How can a few antibody loops grip a surface where greasy side chains lie among charged ones? Covering the nonpolar parts releases water, but any charge buried along with them needs a new partner. This is the problem posed by a site, built from strands and loops, on a CENP-V/GFA domain-containing protein from Pseudomonadota.

The target sequence is: MRAAMQRPYRLSCHCGEIAIEVDAELSRLVECNCSTCRRSGFLHWKVDAAAVRLLTEKRRMSTYIWRGIGEGHHFCPTCGTAILRSGYPGDRVSLNARCIEGVDVFTLEVDRYDGRNDMPPGPLP

The starting binder is a 115-residue nanobody: QLQLVESGGGLVQAGGSMRLSCAASRNIRNYEVGWHRQAPGKQRELVAKIYLDRTSYADSVKGRFTISRDNTKNTVYLQMNSLKVEDTAVYYCAAFDFMLELYYWGQGTQVTVSS

Every binding outcome here is inferred from predicted structures, and nothing is measured. Residues are numbered sequentially along each chain, without an antibody numbering scheme. All substitutions are in the nanobody, whose binding loops are CDR1, CDR2 and CDR3. Each candidate is made from, and compared with, the best design so far, called the template.

We begin with Y51F+D53T+D97N. In CDR2, Tyr51 rests against the target's Asp111 and hydrogen-bonds to its Arg112 backbone, while Asp53 has no lasting contact. In CDR3, Asp97 touches and hydrogen-bonds to target Tyr113. This candidate is predicted to associate less readily than the template, which stays unchanged. Its pose is uncertain. Altered hydrogen bonding may be responsible, but the substitutions cannot be judged separately.

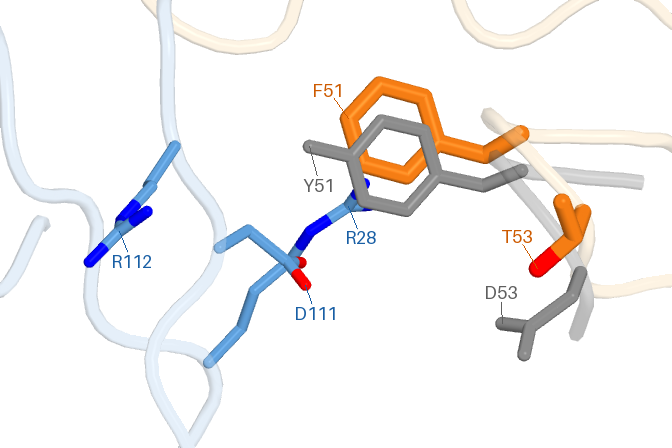
Y51F and D53T near target Arg28, Asp111 and Arg112, with old side chains gray, new ones orange and target residues blue. In every panel, a dashed line is a polar contact in that particular model; the description keeps to bonds found in a majority of the models.

M99N changes a CDR3 methionine that nestles against target Val30, Cys32, His44 and Tyr113, while its backbone hydrogen-bonds to target Lys46. With M99N, the modelled complex seems far more loosely bound. No reliable pose emerges, but asparagine is probably too short and polar to replace methionine's packing.

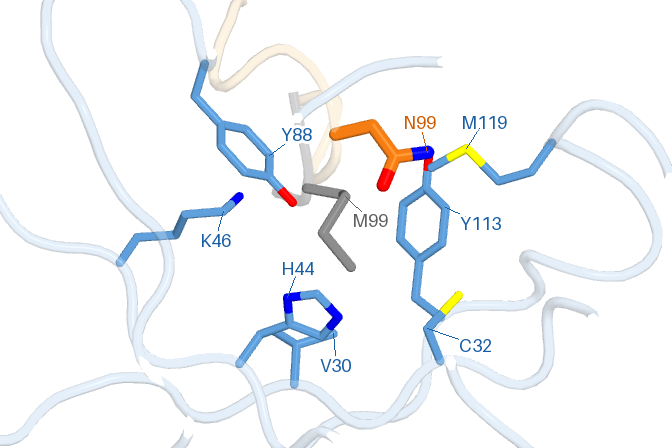
M99N laid onto the template's pose, among target Val30, Cys32, His44 and Tyr113.

N30S acts on CDR1, where Asn30 lies against target Tyr113 and Asp114 and hydrogen-bonds to the target's Asp114 backbone and Asp118. The substitution is predicted to be strongly unfavorable for binding. The new contacts are unresolved. Serine can also hydrogen-bond, but it likely lacks the reach to link these partners as an amide does.

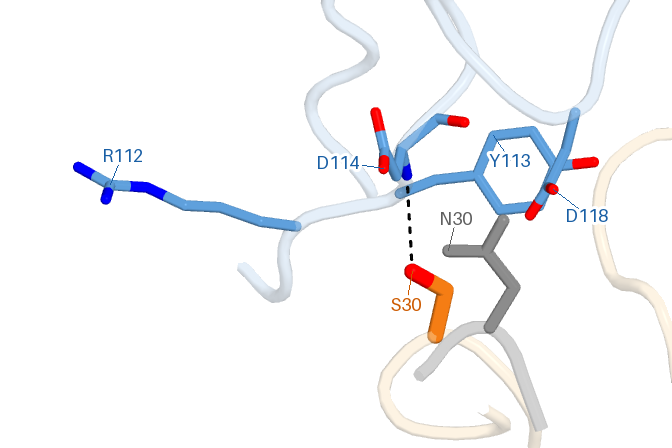
N30S beside target Tyr113, Asp114 and Asp118.

N30M+D97V+E101W replaces the hydrogen-bonding Asn30 and Asp97 along with CDR3's Glu101, which leans on target Lys46 and forms a salt bridge with target Arg92. The computed result is a large decrease in binding, with no dependable pose. Hydrophobic replacements plausibly leave polar target groups covered but unpartnered.

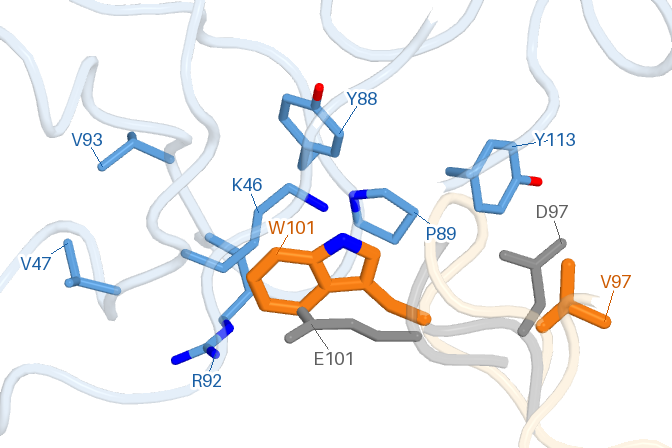
E101W and D97V overlaid on the template's pose, near target Lys46, Arg92 and Tyr113.

M99F puts an aromatic ring where methionine meets target Val30, Cys32, His44 and Tyr113. The candidate is expected to associate far less readily than the template. It cannot be placed with confidence, but the result suggests that hydrophobicity is not enough: a rigid ring may not fit where a slender, flexible chain does.

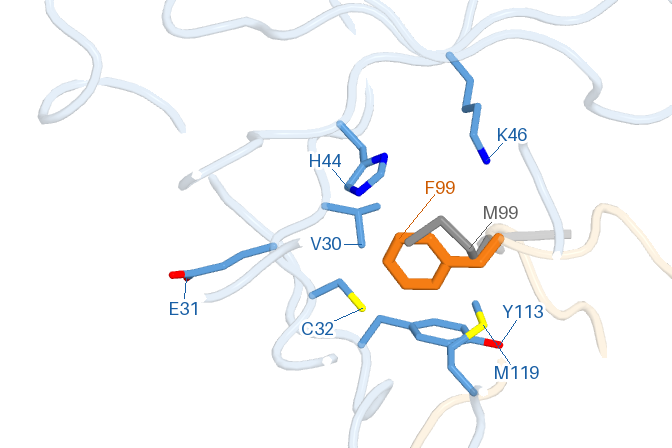
M99F superimposed on the template's pose, with target Val30, Cys32, His44 and Tyr113.

F96Y+D97N+L102P alters Asp97, the partner of target Tyr113, and two CDR3 residues without steady target contacts. The predicted complex seems much more loosely bound, and its geometry is unsettled. Proline could distort the loop by restricting its backbone, or the lost charge at position 97 could matter.

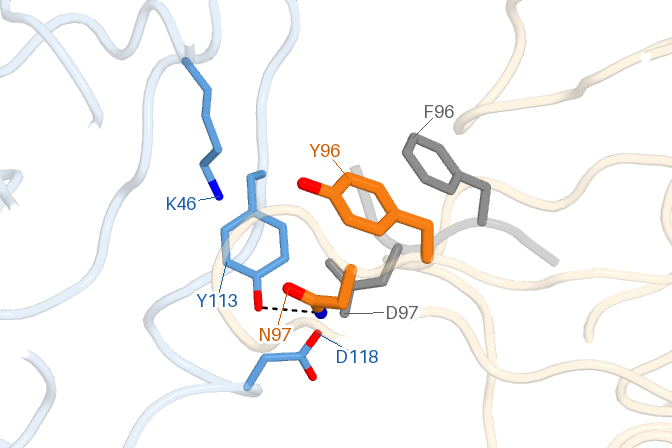
D97N and F96Y with target Lys46, Tyr113 and Asp118.

In R26S+F98L+E101I, the outgoing Arg26 of CDR1 pairs with target Asp118, and Glu101 with target Arg92. Phe98, in CDR3, lies across target Arg28, Val30, Asp111 and Tyr113. The combination is computed to be highly unfavorable for binding and yields no trustworthy pose. Losing the salt bridges is a reasonable explanation, and leucine's own effect remains unknown.

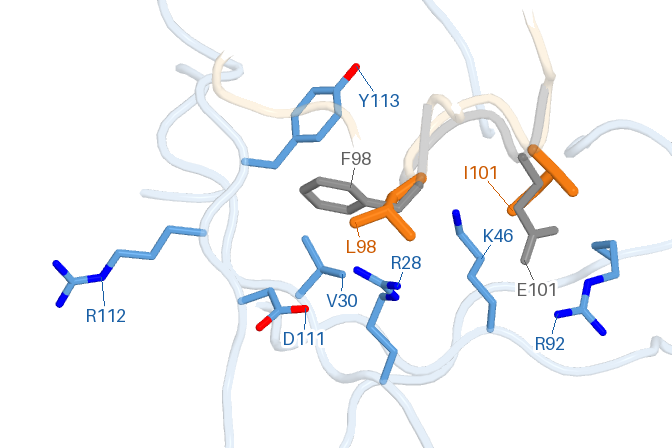
F98L and E101I laid onto the template's pose, near target Val30, Lys46, Arg92 and Tyr113.

D97Y changes only the aspartate that hydrogen-bonds to target Tyr113. Predicted binding falls sharply. The new ring's position is unclear, but a small carboxylate, a good acceptor for a tyrosine hydroxyl, probably suits this spot better than a bulky, neutral group.

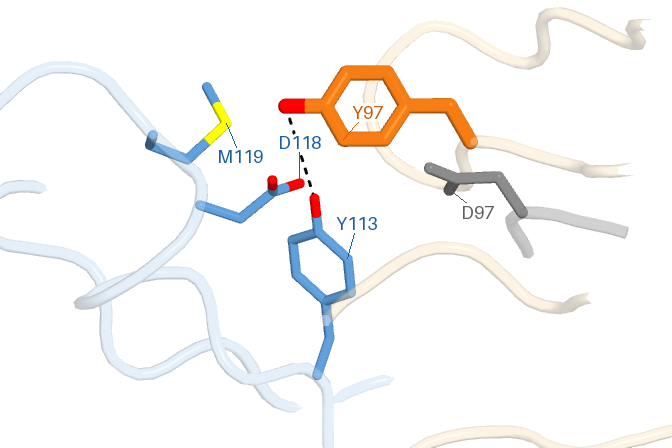
D97Y beside target Tyr113, Asp118 and Met119.

M99E brings a negative charge to methionine's place against target Val30, Cys32, His44 and Tyr113. This candidate is predicted to associate much less readily than the template and has no well-defined pose. Glutamate is about as long as methionine, so the likely penalty is stripping water from a charge in a largely nonpolar patch.

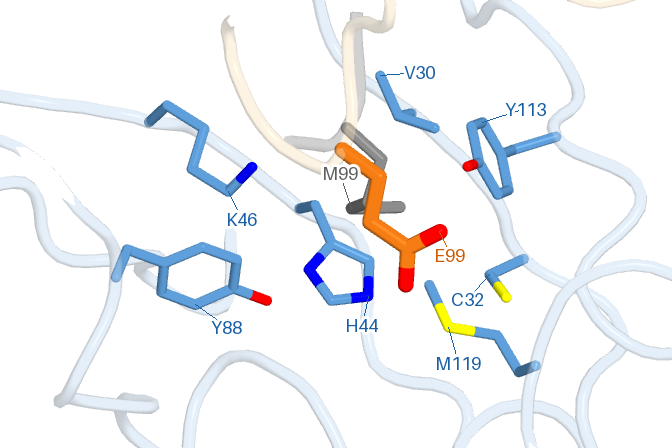
M99E overlaid on the template's pose, among target Val30, Cys32, His44 and Lys46.

N30S+Y51L+D97W changes a residue in each loop: Asn30 hydrogen-bonds to target Asp114 and Asp118, Tyr51 to target Arg112, and Asp97 to target Tyr113. The modelled complex seems far looser, with contacts too uncertain to read. N30S is damaging alone and could suffice to explain this.

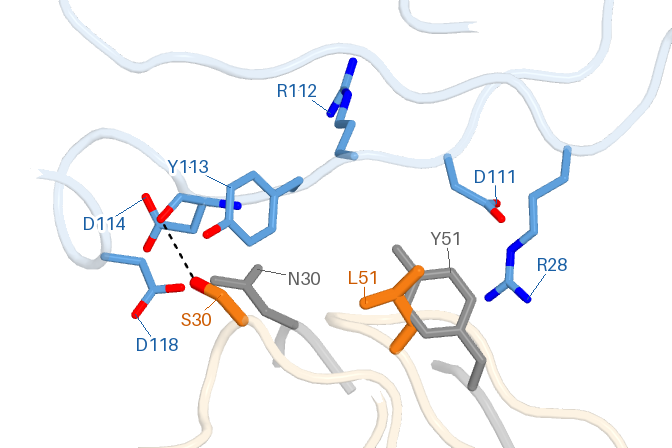
N30S and Y51L with target Asp111, Arg112, Asp114 and Asp118.

R29K+D97N+E101D swaps each residue for a close relative. Arg29 of CDR1 forms a salt bridge with target Asp114, Asp97 meets target Tyr113, and Glu101 pairs with target Arg92. The set is predicted to be very unfavorable for binding. Without a firm pose, we can only suspect that these polar contacts depend on length and shape as well as charge.

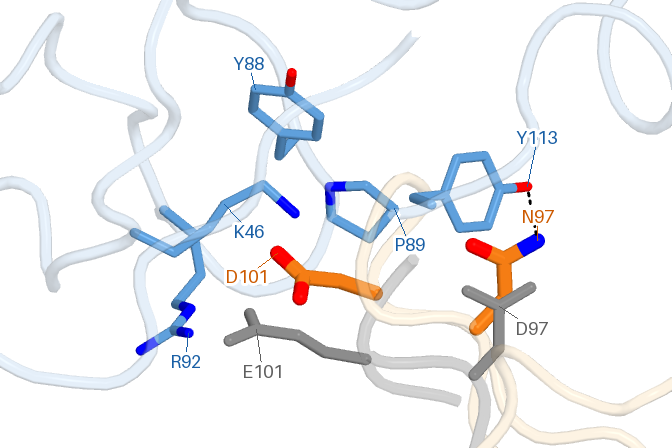
E101D and D97N near target Lys46, Arg92 and Tyr113.

R54N replaces a CDR2 arginine that forms salt bridges with target Glu109 and Asp111. The result is a steep decrease in computed binding. No convincing arrangement is found, but a short, neutral amide presumably cannot complement this acidic patch as arginine does.

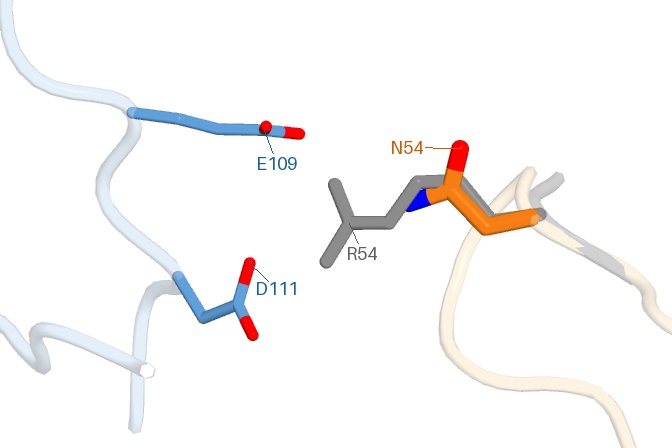
R54N superimposed on the template's pose, with target Glu109 and Asp111.

D97F+F98Y+M99Y rewrites consecutive CDR3 residues that all touch target Tyr113, with Phe98 and Met99 also meeting target Val30. The candidate is expected to associate far less readily than the template, which is still the starting design. Its placement is unreliable. Crowding seems likely, consistent with the single aromatic substitutions at positions 97 and 99.

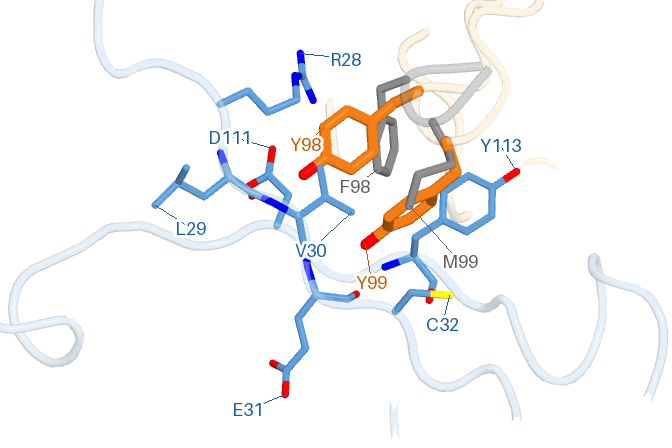
M99Y and F98Y laid onto the template's pose, near target Arg28, Val30, Cys32 and Tyr113.

F98I exchanges the ring lying across target Arg28, Val30, Asp111 and Tyr113 for a branched aliphatic chain. With F98I, the predicted complex seems far more tightly bound, and this candidate becomes the template. Ile98 touches only target Val30 and Tyr113, and binder Leu102 now meets target Pro89. Meanwhile, binder Glu32 loses its salt bridge to target Arg28, Arg54 its bridge to target Glu109, and Tyr51 its hydrogen bond to target Arg112. The contacts alone do not explain so large a gain. Perhaps isoleucine seats the loop better by covering the nonpolar surface without pressing on its charged neighbors. The similar F98L came with the removal of Arg26 and Glu101, which may have masked any benefit.

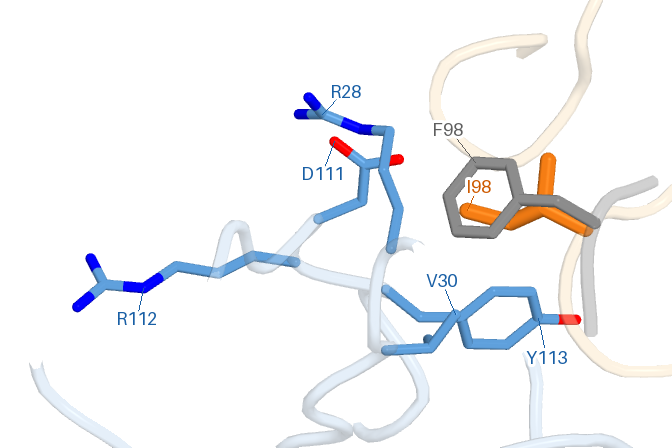
F98I with target Arg28, Val30, Asp111 and Tyr113.

Y51F+L100F+Y103T is built on the F98I template. Here Tyr51 rests on target Asp111, CDR3's Leu100 only grazes target Lys46, Pro89 and Met119, and Tyr103 has no persistent contact. The combination is predicted to be favorable for binding and is carried forward as the template. Phe100 settles against target Tyr88, Tyr113, Met119, Pro120 and Leu124. Phe51 keeps the contact with target Asp111, Thr103 stays unengaged, and binder Arg29 gains salt bridges to target Asp114 and Asp118 relative to the previous template. Filling a hydrophobic patch with Phe100 is an attractive explanation, although that substitution is not tested alone.

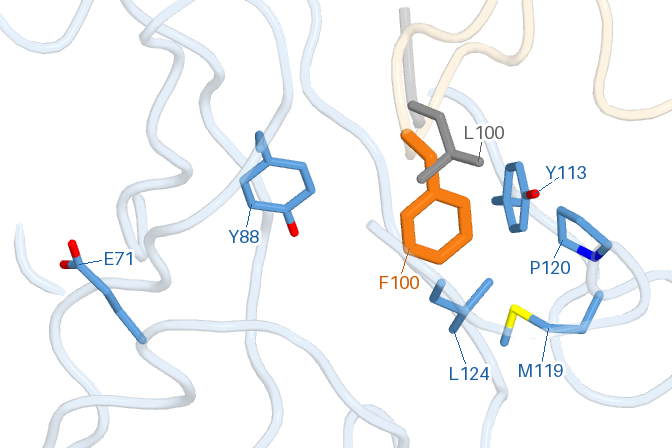
L100F among target Tyr88, Tyr113, Met119, Pro120 and Leu124.

F51K+F100L+L102E takes the ring out of that patch and places charges where Phe51 meets target Asp111 and Leu102 meets target Pro89. Computed binding decreases, so the template is kept. Lys51 hydrogen-bonds to the target's Arg112 backbone, Leu100 lies against target Ile69 instead of the patch, and Glu102 merely brushes target Pro89. The new hydrogen bond apparently does not repay the combined loss of nonpolar packing.

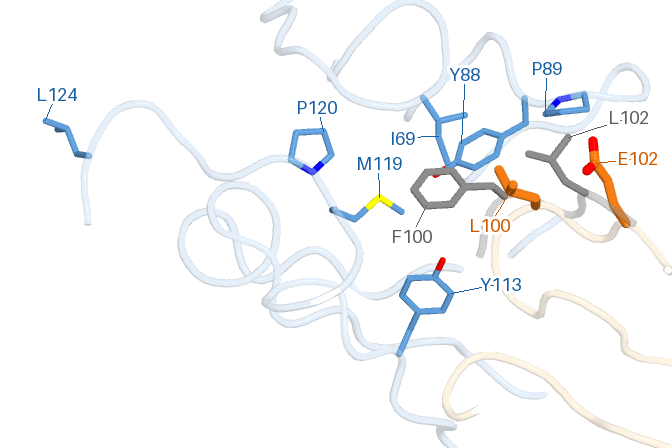
F100L and L102E near target Ile69, Tyr88, Pro89 and Met119.

I98Y installs a phenol ring where isoleucine touches target Val30 and Tyr113. This candidate is predicted to associate far less readily than the template, and its contacts cannot be assigned. Together with F98I, it suggests that compact nonpolar side chains fit here better than rings, and the hydroxyl may add a cost of its own.

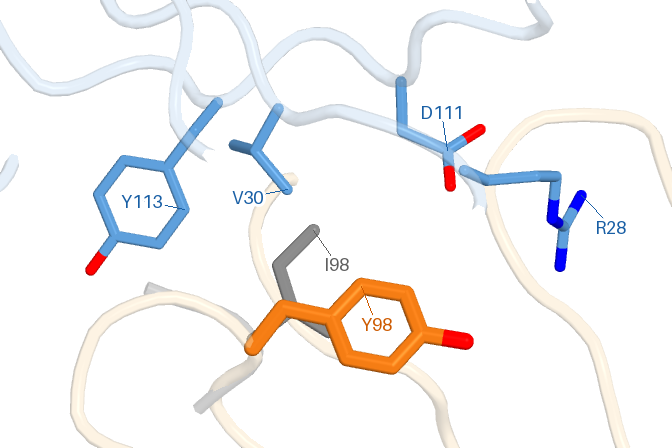
I98Y beside target Arg28, Val30, Asp111 and Tyr113.

F96L shrinks a CDR3 residue that has no regular contact with the target. With F96L, the modelled complex seems about as tightly bound, and the template is retained. Leu96 does not engage the target either, which probably explains the tolerance.

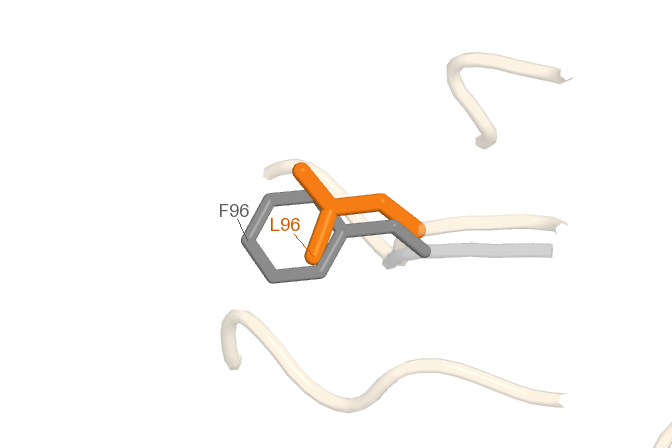
F96L, with no target residue close enough to be drawn.

The best design overall is therefore Y51F+F98I+L100F+Y103T. It is predicted to bind far better than the starting nanobody, with moderate confidence in its modelled interface.

Its sequence is: QLQLVESGGGLVQAGGSMRLSCAASRNIRNYEVGWHRQAPGKQRELVAKIFLDRTSYADSVKGRFTISRDNTKNTVYLQMNSLKVEDTAVYYCAAFDIMFELTYWGQGTQVTVSS

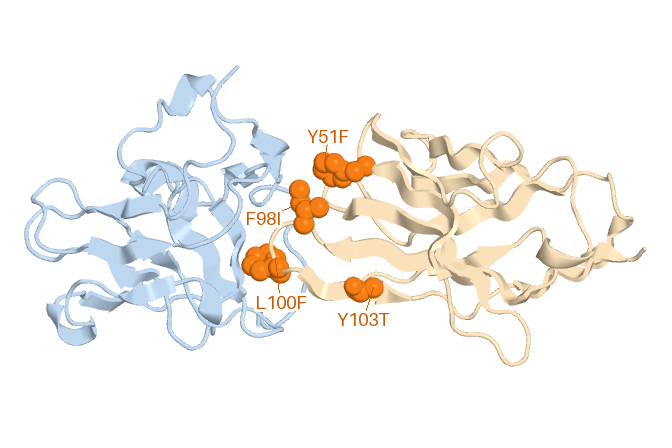
The whole final complex, with the target pale blue, the binder pale orange and side chains that differ from the start as orange spheres.

For this target, the predictions favor a closely fitted CDR3 gathered around the target's Tyr113. That means a small hydrogen-bond acceptor at Asp97, a compact aliphatic chain at Ile98 against target Val30, and a slender, flexible Met99 reaching target Cys32 and His44. On evidence from combined substitutions, they also favor an aromatic Phe100 in the patch around target Tyr88 and Met119, and perhaps a nonpolar Leu102 over target Pro89.

Around this core, they favor keeping the binder's polar partners: the Asn30 amide for target Asp114 and Asp118, and the positive Arg54 for target Asp111. Arg26, Arg29 and Glu101 also look worth keeping, though none is changed alone. The substitutions to avoid are rings at binder positions 97 to 99, polar or charged replacements for Met99, and shorter side chains at Asn30 or Arg54. Added bulk appears useful only where the target offers an unfilled nonpolar surface to receive it.